User: The target is a DUF433 domain-containing protein: MARRSCYAEAVEETMTDQSLLERITAQAEIMDGKPVVRGTRLTVPFLLGLLAHGATVDEILEEYEGLTREDIQACLLFASRSLEQTSFLPSVREAI

The starting antibody Fv, with heavy (HC) and light (LC) chains each numbered sequentially: VH: EVQLLESGGDLIQPGGSLRLSCAASGVTLKGRFMSWVRQAPGKGLEWVSIIYKNDKTYYADSVKGRFTISRDNSKNTLYLQMHSLRAEDTAVYYCARGLIPFVLHVWGKGTTVTVSS VL: DIVMTQSPSFLSASVGDRVTITCRASQGNEFLTAWYQQKPGKAPKLLIQAADILRSGVPSRFSGSGSGTEFTLTISSLQPEDFATYYCQQGYGGLGTFGQGTKVEIK

Predicted structure:
Amino acid sequence: MARRSCYAEAVEETMTDQSLLERITAQAEIMDGKPVVRGTRLTVPFLLGLLAHGATVDEILEEYEGLTREDIQACLLFASRSLEQTSFLPSVREAI
Amino acid sequence: EVQLLESGGDLIQPGGSLRLSCAASGVTLKGRFMSWVRQAPGKGLEWVSIIYKNDKTYYADSVKGRFTISRDNSKNTLYLQMHSLRAEDTAVYYCARGLIPFVLHVWGKGTTVTVSS
Amino acid sequence: DIVMTQSPSFLSASVGDRVTITCRASQGNEFLTAWYQQKPGKAPKLLIQAADILRSGVPSRFSGSGSGTEFTLTISSLQPEDFATYYCQQGYGGLGTFGQGTKVEIK
């Protein structure tokens, strides 16, 4: 059945993404529950904000010893997944 | 280990010229945000100049037209060329490196400029 | 352009005290905020950026909070090595601006 084959492919892709997403944790006692890179107090919005303000991945890794390229990839994936789960309610103000 | 070391501070008369240098080790200065910040004796910090990754430069109003920030990538060195020095330019001058504009992650030890008759 | 007000300018405290320093900016971007510590004869040191992100190696008794226009530095239990001058900073606009500083002295 085509549905069973699609599910198997989705599970494999999800497990690969899952290994990256496991690098991101959110615990109430750490940064008020904001998502952070596991074992750090560096939040996903902070690391992505560095990129947005002109830092390269290599520069971030030089400045924050212990971070890996995969940690930054995990931040990007986490943000992408969070946007997929966000409900968009179009605003009359935004539409006009 | 990233280190910044300023040099070129001196005692100089008003109207004089001076060039400060900041040698970097452990990182290249090419394509980085670099700044000069000064501190007059007993006073707070004042942002003097910044050079962006694309080599755009910005200056505090108090030094515009008199100071020029630049870098020499072959020597891995940041410069502050100062002209028409005034007594109020007397300060310790720090060079500093940022990962993004304005936030200064690494600071040098400073070099002292004294402008006095 | 940007008006920065840091309060208090001077603070006398004892070891173990909780201290709070506040910075207000006329305009601001939370991401471009920072707090620096400076000891006599030394260069400033970055403690906190983006309101609440501690620099690696900064003791956990330091914390930050707030927005781009009003943000605070808190030391939960003052230690002897924390007697220093503290500067806030905002990067809104074309050039960064420092607060005037808060000198923290032993009572």

Expert: All structures and binding outcomes here are predictions from a modeled interface, not measurements.

User: Which better describes the design with HC Lys53Tyr and LC Phe31Ser: a stronger binder than the starting lead, or a weaker one?

Expert: A weaker one, by prediction. HC Lys53 forms a salt bridge with target Glu59 and hydrogen-bonds to the Gly54 backbone, whereas tyrosine makes no lasting contact. LC Phe31 rests against target Phe46, Gly49, Leu50 and His53, while the small serine only grazes Gly49 and His53. New packing between HC Pro101 and target His53 apparently cannot compensate, so the start remains the current lead.

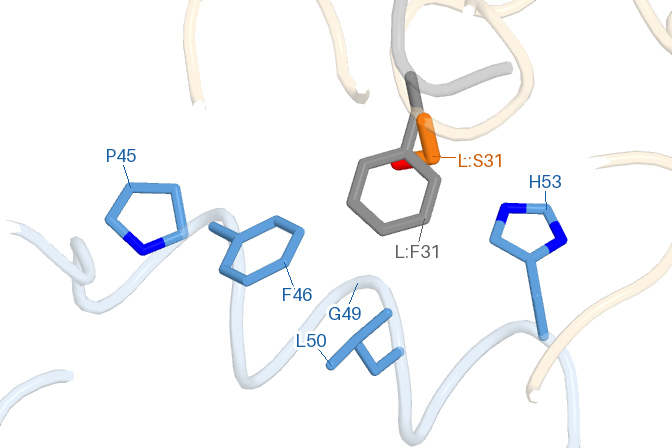
LC Phe31Ser beside target Phe46, Gly49, Leu50 and His53, with the old side chain gray, the new one orange and target residues blue. Each close-up shows one of several predicted models, with close polar atoms joined by dashes; the text follows the consensus of the predictions, so the two can differ.

User: Would HC Arg32Glu and HC Leu99Val leave the antibody binding any differently from the current lead?

Expert: Yes, much more weakly in the prediction, with no reliable placement on the target. In the lead, HC Arg32 pairs with target Glu59 and Glu62, and HC Leu99 nestles among target Leu50, Ala55, Glu59, Ile60 and Glu63. Glutamate probably repels those acids, and valine has less reach.

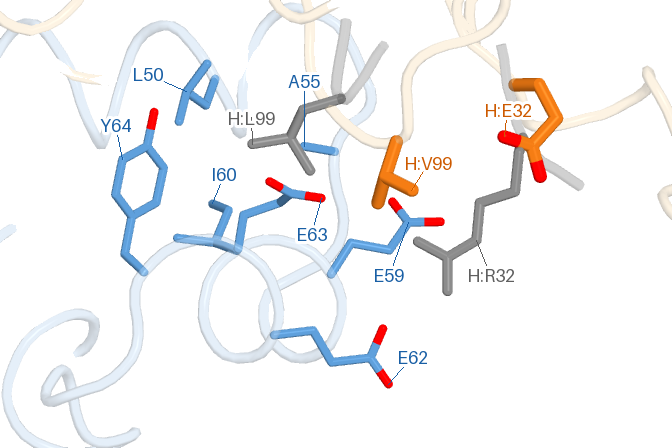
HC Leu99Val and HC Arg32Glu near target Leu50, Glu59, Ile60, Glu62 and Glu63.

User: Is the effect of LC Phe31His and LC Ile53Ser on affinity enhancing, neutral or detrimental?

Expert: Strongly detrimental, as modeled, and the binding position becomes uncertain. Both original side chains lie against target Phe46. Making them more polar plausibly weakens the hydrophobic contact around that ring, even though histidine is itself aromatic.

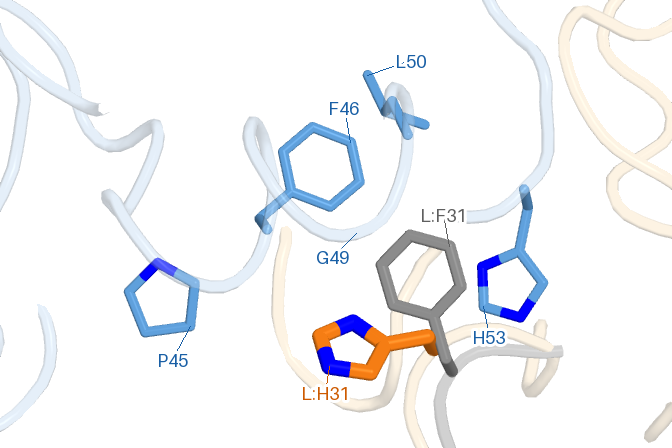
LC Phe31His near target Phe46, Gly49, Leu50 and His53.

User: Would LC Phe31Arg and LC Ile53Val help or hurt the interaction?

Expert: They are predicted to hurt. Valine still meets target Phe46, as isoleucine does, but arginine merely brushes target His53 and gives up the broad contact of LC Phe31. That makes position 31 the likelier culprit, although neither change is seen alone.

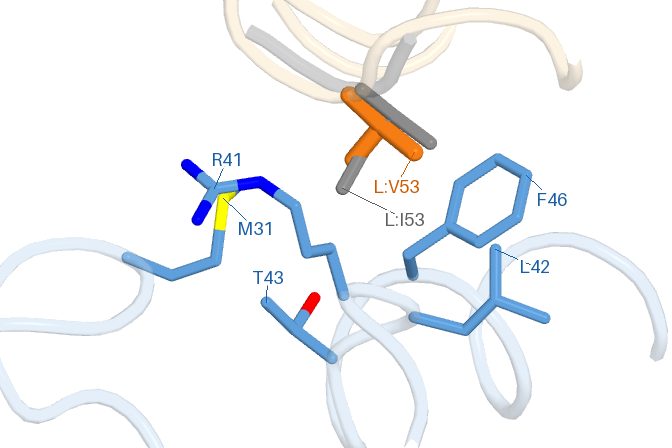
LC Ile53Val near target Met31, Leu42 and Phe46.

User: With HC Lys53Asp and LC Ile53Asn, is the design stronger or weaker than the current lead?

Expert: Far weaker, according to the model, which cannot settle on a bound arrangement. Aspartate puts a negative charge where HC Lys53 pairs with target Glu59, and asparagine puts a polar amide where LC Ile53 covers target Phe46. Either mismatch could contribute.

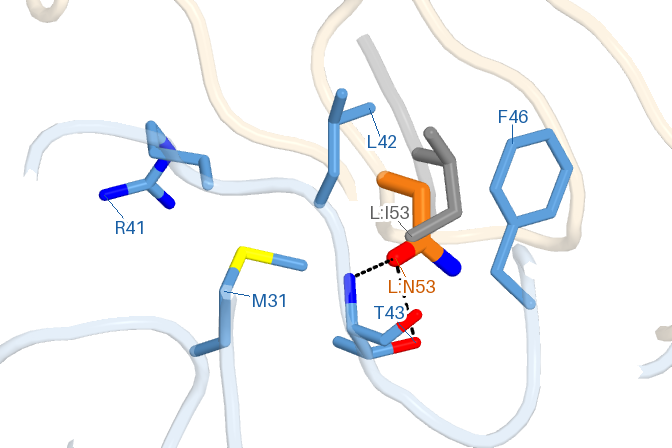
LC Ile53Asn near target Met31, Thr43 and Phe46.

User: Would HC Pro101Ser with LC Ile53Ser make any difference to binding?

Expert: Yes, predicted binding is weaker. HC Pro101 only skims target His53, and serine loses that touch. LC Ser53 still contacts target Phe46, though with a smaller side chain. So little shifts in the contacts that the cause is unclear, but losing proline may loosen the CDR-H3 loop.

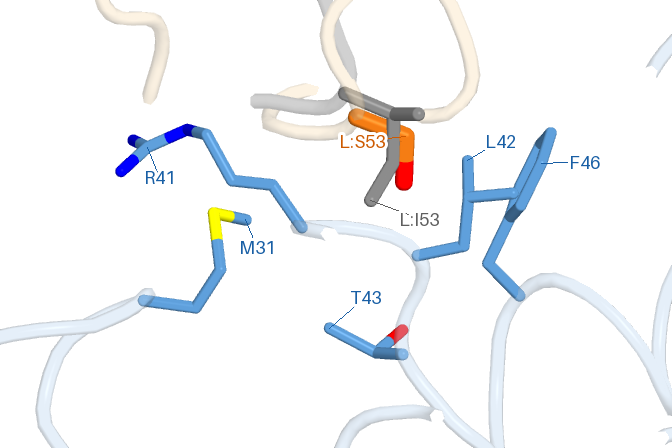
LC Ile53Ser near target Met31, Thr43 and Phe46.

User: How would you classify HC Phe33Arg with HC Leu99Val: enhancing, neutral or detrimental?

Expert: Detrimental to computed affinity. HC Arg33 gains a hydrogen bond to the target His53 backbone, where phenylalanine makes only glancing contact. However, HC Val99 keeps target Leu50, Glu59 and Glu63 while losing Ala55 and Ile60. The shorter side chain seems to underfill this spot.

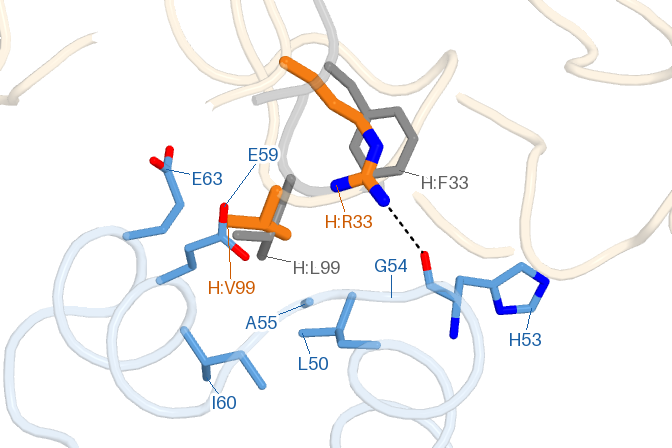
HC Leu99Val and HC Phe33Arg near target Leu50, His53, Ala55 and Ile60.

User: Do HC Pro101Gly, LC Ala50Val and LC Asp52Glu help or hurt?

Expert: They hurt badly in the prediction, leaving no dependable complex. In the lead, LC Ala50 sits against target Phe46, and LC Asp52 touches target Met31 and forms a salt bridge with Lys34. Larger side chains may crowd this area even with the charge preserved, while glycine could make CDR-H3 more flexible.

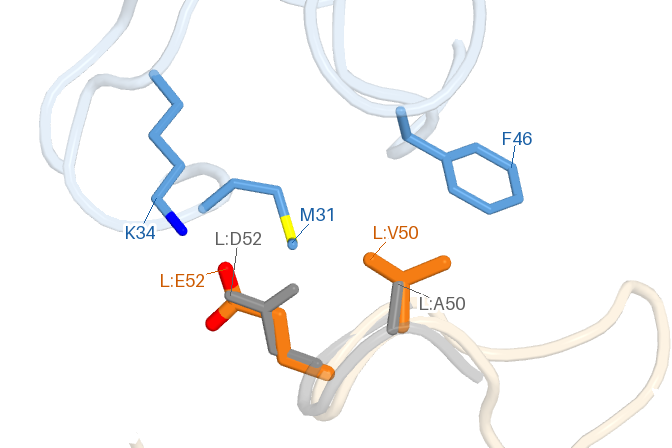
LC Asp52Glu and LC Ala50Val, laid onto the earlier design's pose, near target Met31, Lys34 and Phe46.

User: Is a design with LC Ala50Lys and LC Arg55His a stronger or a weaker binder?

Expert: A much weaker one is predicted, and its orientation on the target is unresolved. Lysine brings length and charge to the place where alanine meets target Phe46. Histidine, shorter and mostly neutral, is unlikely to preserve the salt bridge from LC Arg55 to target Glu63.

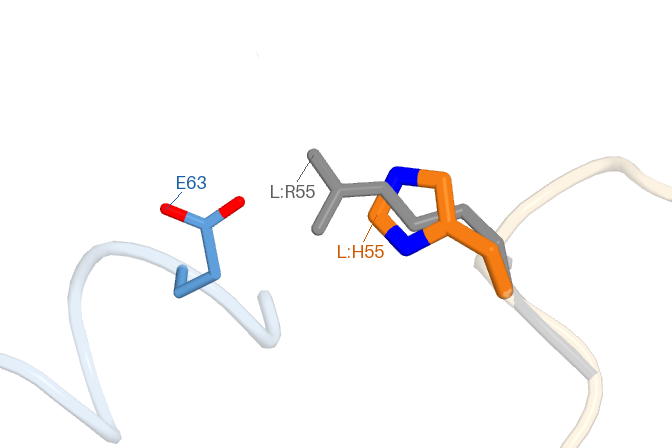
LC Arg55His, laid onto the earlier design's pose, near target Glu63.

User: Would HC Arg32Ser and HC Leu99Tyr alter how well the antibody binds?

Expert: Yes, it is expected to bind far more weakly, and no trustworthy binding mode emerges. Serine cannot replace arginine's charge pairing with target Glu59 and Glu62. Tyrosine may be too bulky for leucine's place between target Leu50 and Ile60.

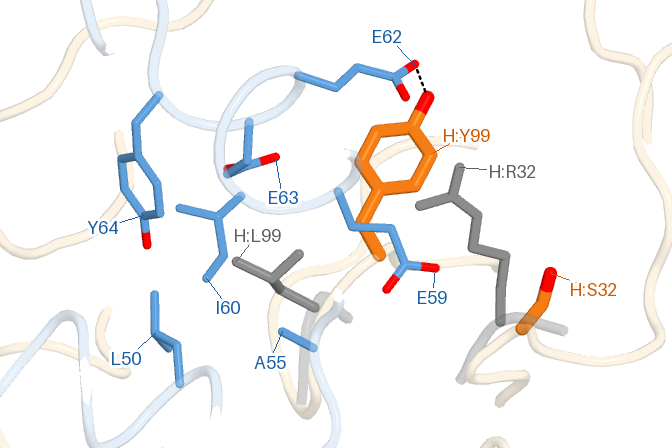
HC Leu99Tyr and HC Arg32Ser near target Leu50, Glu59, Ile60 and Glu62.

User: Are HC Gly31Tyr and HC Ile100Lys enhancing, neutral or detrimental?

Expert: Severely detrimental in the model, which cannot place the antibody with confidence. HC Gly31 lies just within reach of target Glu59, perhaps without room for a ring. HC Ile100 leans on target Leu50 and His53, where lysine's charge would probably be costly to bury.

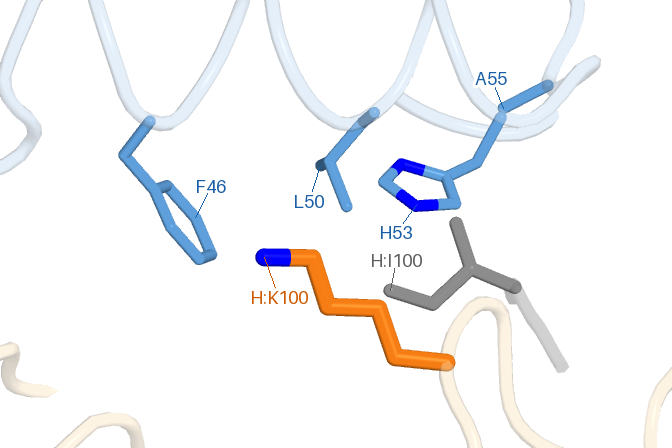
HC Ile100Lys near target Phe46, Leu50, His53 and Ala55.

User: Would HC Ile100Lys help or hurt when paired with HC His105Gly?

Expert: The pair is predicted to hurt greatly, again without a settled pose. Glycine removes the side chain that HC His105 rests on target Glu63. Both designs with HC Lys100 fare poorly, which suggests that target Leu50 prefers a nonpolar neighbor, though each includes another change.

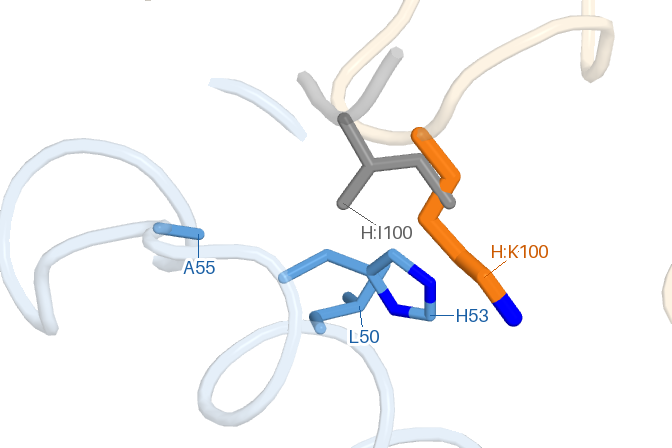
HC Ile100Lys near target Leu50, His53 and Ala55.

User: Which describes HC Leu99Phe with LC Phe31Leu, stronger or weaker than the current lead?

Expert: Weaker, as computed. HC Phe99 keeps target Glu59 and Glu63 but loses Leu50, Ala55 and Ile60. LC Leu31 keeps target Gly49 and His53 but loses Phe46 and Leu50. The salt bridge from HC Arg97 to target Glu63 also disappears. Both replacements are hydrophobic, so shape appears to matter too.

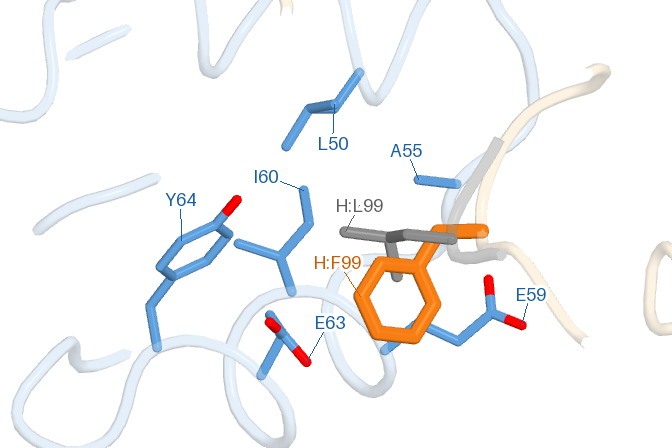
HC Leu99Phe near target Leu50, Ala55, Glu59, Ile60 and Glu63.

User: Does binding differ with HC Arg32Glu and LC Asn29Ser?

Expert: Yes, it is predicted to be much weaker, with the docking left in doubt. LC Asn29 has only a faint contact with target His53 to lose. The likelier cause is the charge reversal at HC position 32, facing target Glu59 and Glu62.

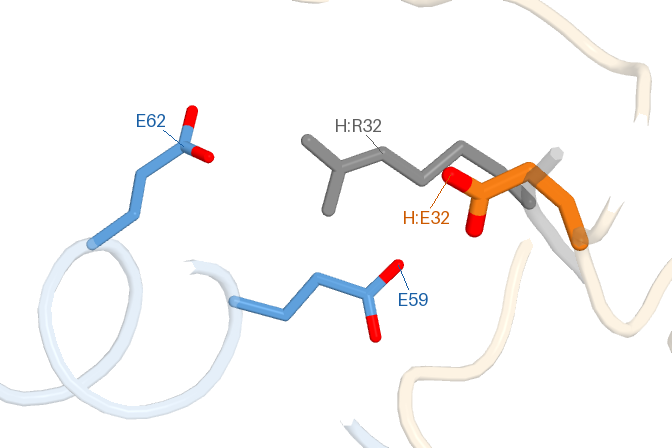
HC Arg32Glu near target Glu59 and Glu62.

User: What about HC Leu104Met with LC Gly93Ser: enhancing, neutral or detrimental?

Expert: Enhancing, by prediction, so this design becomes the current lead. Neither position holds a steady contact with the target before or after. HC His105, next to the new methionine, gains a hydrogen bond to target Glu63. A subtle loop adjustment could be responsible, but neither change can be credited alone.

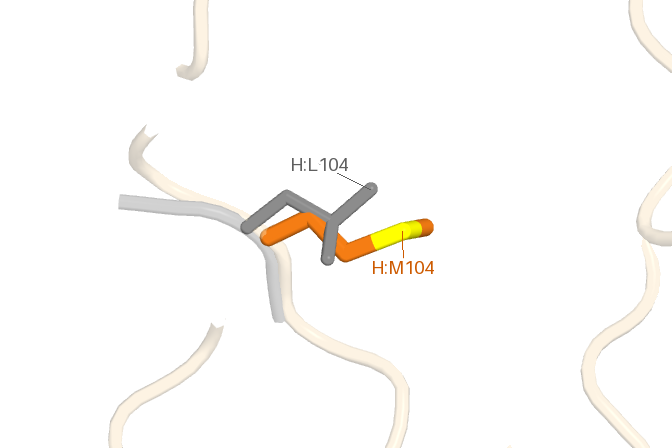
HC Leu104Met, with no target residue close enough to be drawn.

User: Would adding HC Asn54Asp and LC Asn29Asp help or hurt?

Expert: Neither, really: predicted binding is about the same, and the current lead stays. HC position 54 has no stable target contact either way. LC Asp29 turns a faint touch on target His53 into a hydrogen bond, yet the design gains nothing overall, perhaps because water competes for such bonds.

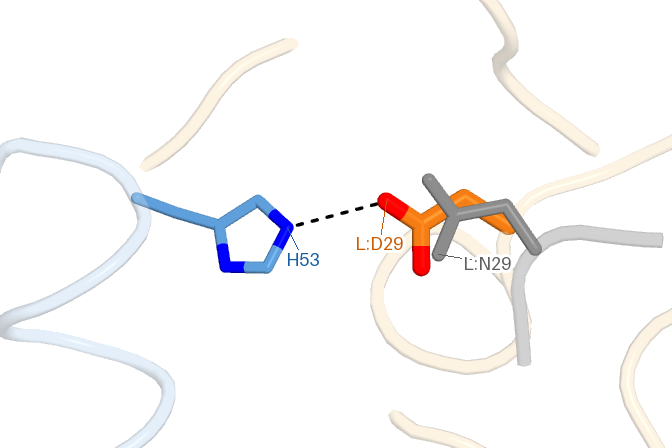
LC Asn29Asp near target His53.

User: Is the design with HC His105Thr, LC Asn29Asp and LC Glu30Ser stronger or weaker than the current lead?

Expert: Stronger in the model, and it takes over as the current lead. LC Asp29 again hydrogen-bonds to target His53, while LC position 30 has no steady contact in either form. HC Thr105 only grazes target Glu63, giving up histidine's packing and hydrogen bond. The contacts do not explain the gain well, though removing LC Glu30 might offset the added charge of Asp29 near an acidic target surface.

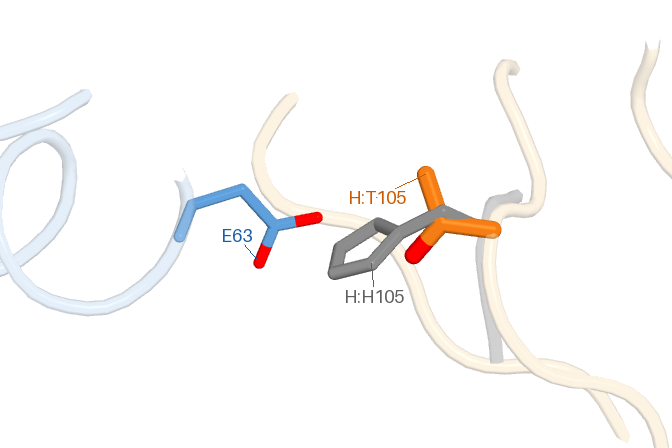
HC His105Thr near target Glu63.

User: Would HC Phe33His and LC Leu32Phe leave it binding any differently?

Expert: Yes, more strongly by prediction, and both changes are kept. LC Phe32 lies against target His53 as leucine does, possibly with a better fit between rings. HC His33 loses phenylalanine's light touch on that same target residue, and HC Ile100 no longer packs against it. Meanwhile, HC Arg32 trades target Glu59 for a salt bridge with Glu63. Which shift drives the gain is uncertain.

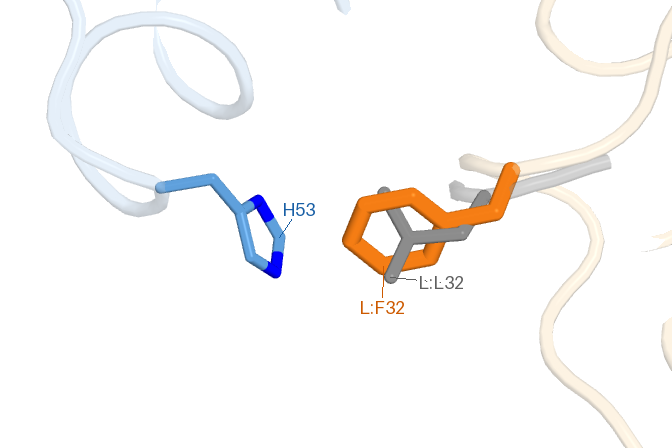
LC Leu32Phe near target His53.

User: Which design is best overall?

Expert: This last one, which has a confidently modeled interface and is predicted to bind far better than the start. It carries HC Phe33His, Leu104Met and His105Thr, with LC Asn29Asp, Glu30Ser, Leu32Phe and Gly93Ser. In this complex, HC Thr105 hydrogen-bonds to target Glu63.

Its sequence is: VH: EVQLLESGGDLIQPGGSLRLSCAASGVTLKGRHMSWVRQAPGKGLEWVSIIYKNDKTYYADSVKGRFTISRDNSKNTLYLQMHSLRAEDTAVYYCARGLIPFVMTVWGKGTTVTVSS VL: DIVMTQSPSFLSASVGDRVTITCRASQGDSFFTAWYQQKPGKAPKLLIQAADILRSGVPSRFSGSGSGTEFTLTISSLQPEDFATYYCQQGYSGLGTFGQGTKVEIK

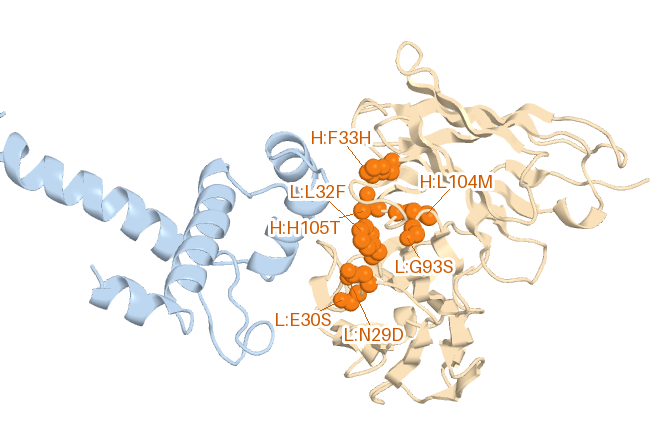
The whole final complex, with the target pale blue, the binder pale orange and side chains that differ from the start as orange spheres.

User: What does this target want from a binder?

Expert: The predictions favor well-fitted nonpolar side chains over target Phe46, Leu50, His53 and Ile60. That means an aromatic ring at LC Phe31, branched aliphatic residues at HC Leu99, HC Ile100 and LC Ile53, and a small one at LC Ala50.

They also favor complementary charges around that patch. HC Arg32, HC Lys53 and LC Arg55 meet the target's acidic Glu59, Glu62 and Glu63, while LC Asp52 pairs with target Lys34. LC Gln49 adds a hydrogen bond to target Tyr64.

Since the changes come in combinations, individual preferences are inferences. The predictions argue against removing or reversing those charges, putting polar or charged groups on the hydrophobic patch, resizing HC Leu99, enlarging LC Ala50 or replacing HC Pro101. They favor keeping this core and refining its edges, such as HC positions 33, 104 and 105 and LC positions 29, 30, 32 and 93.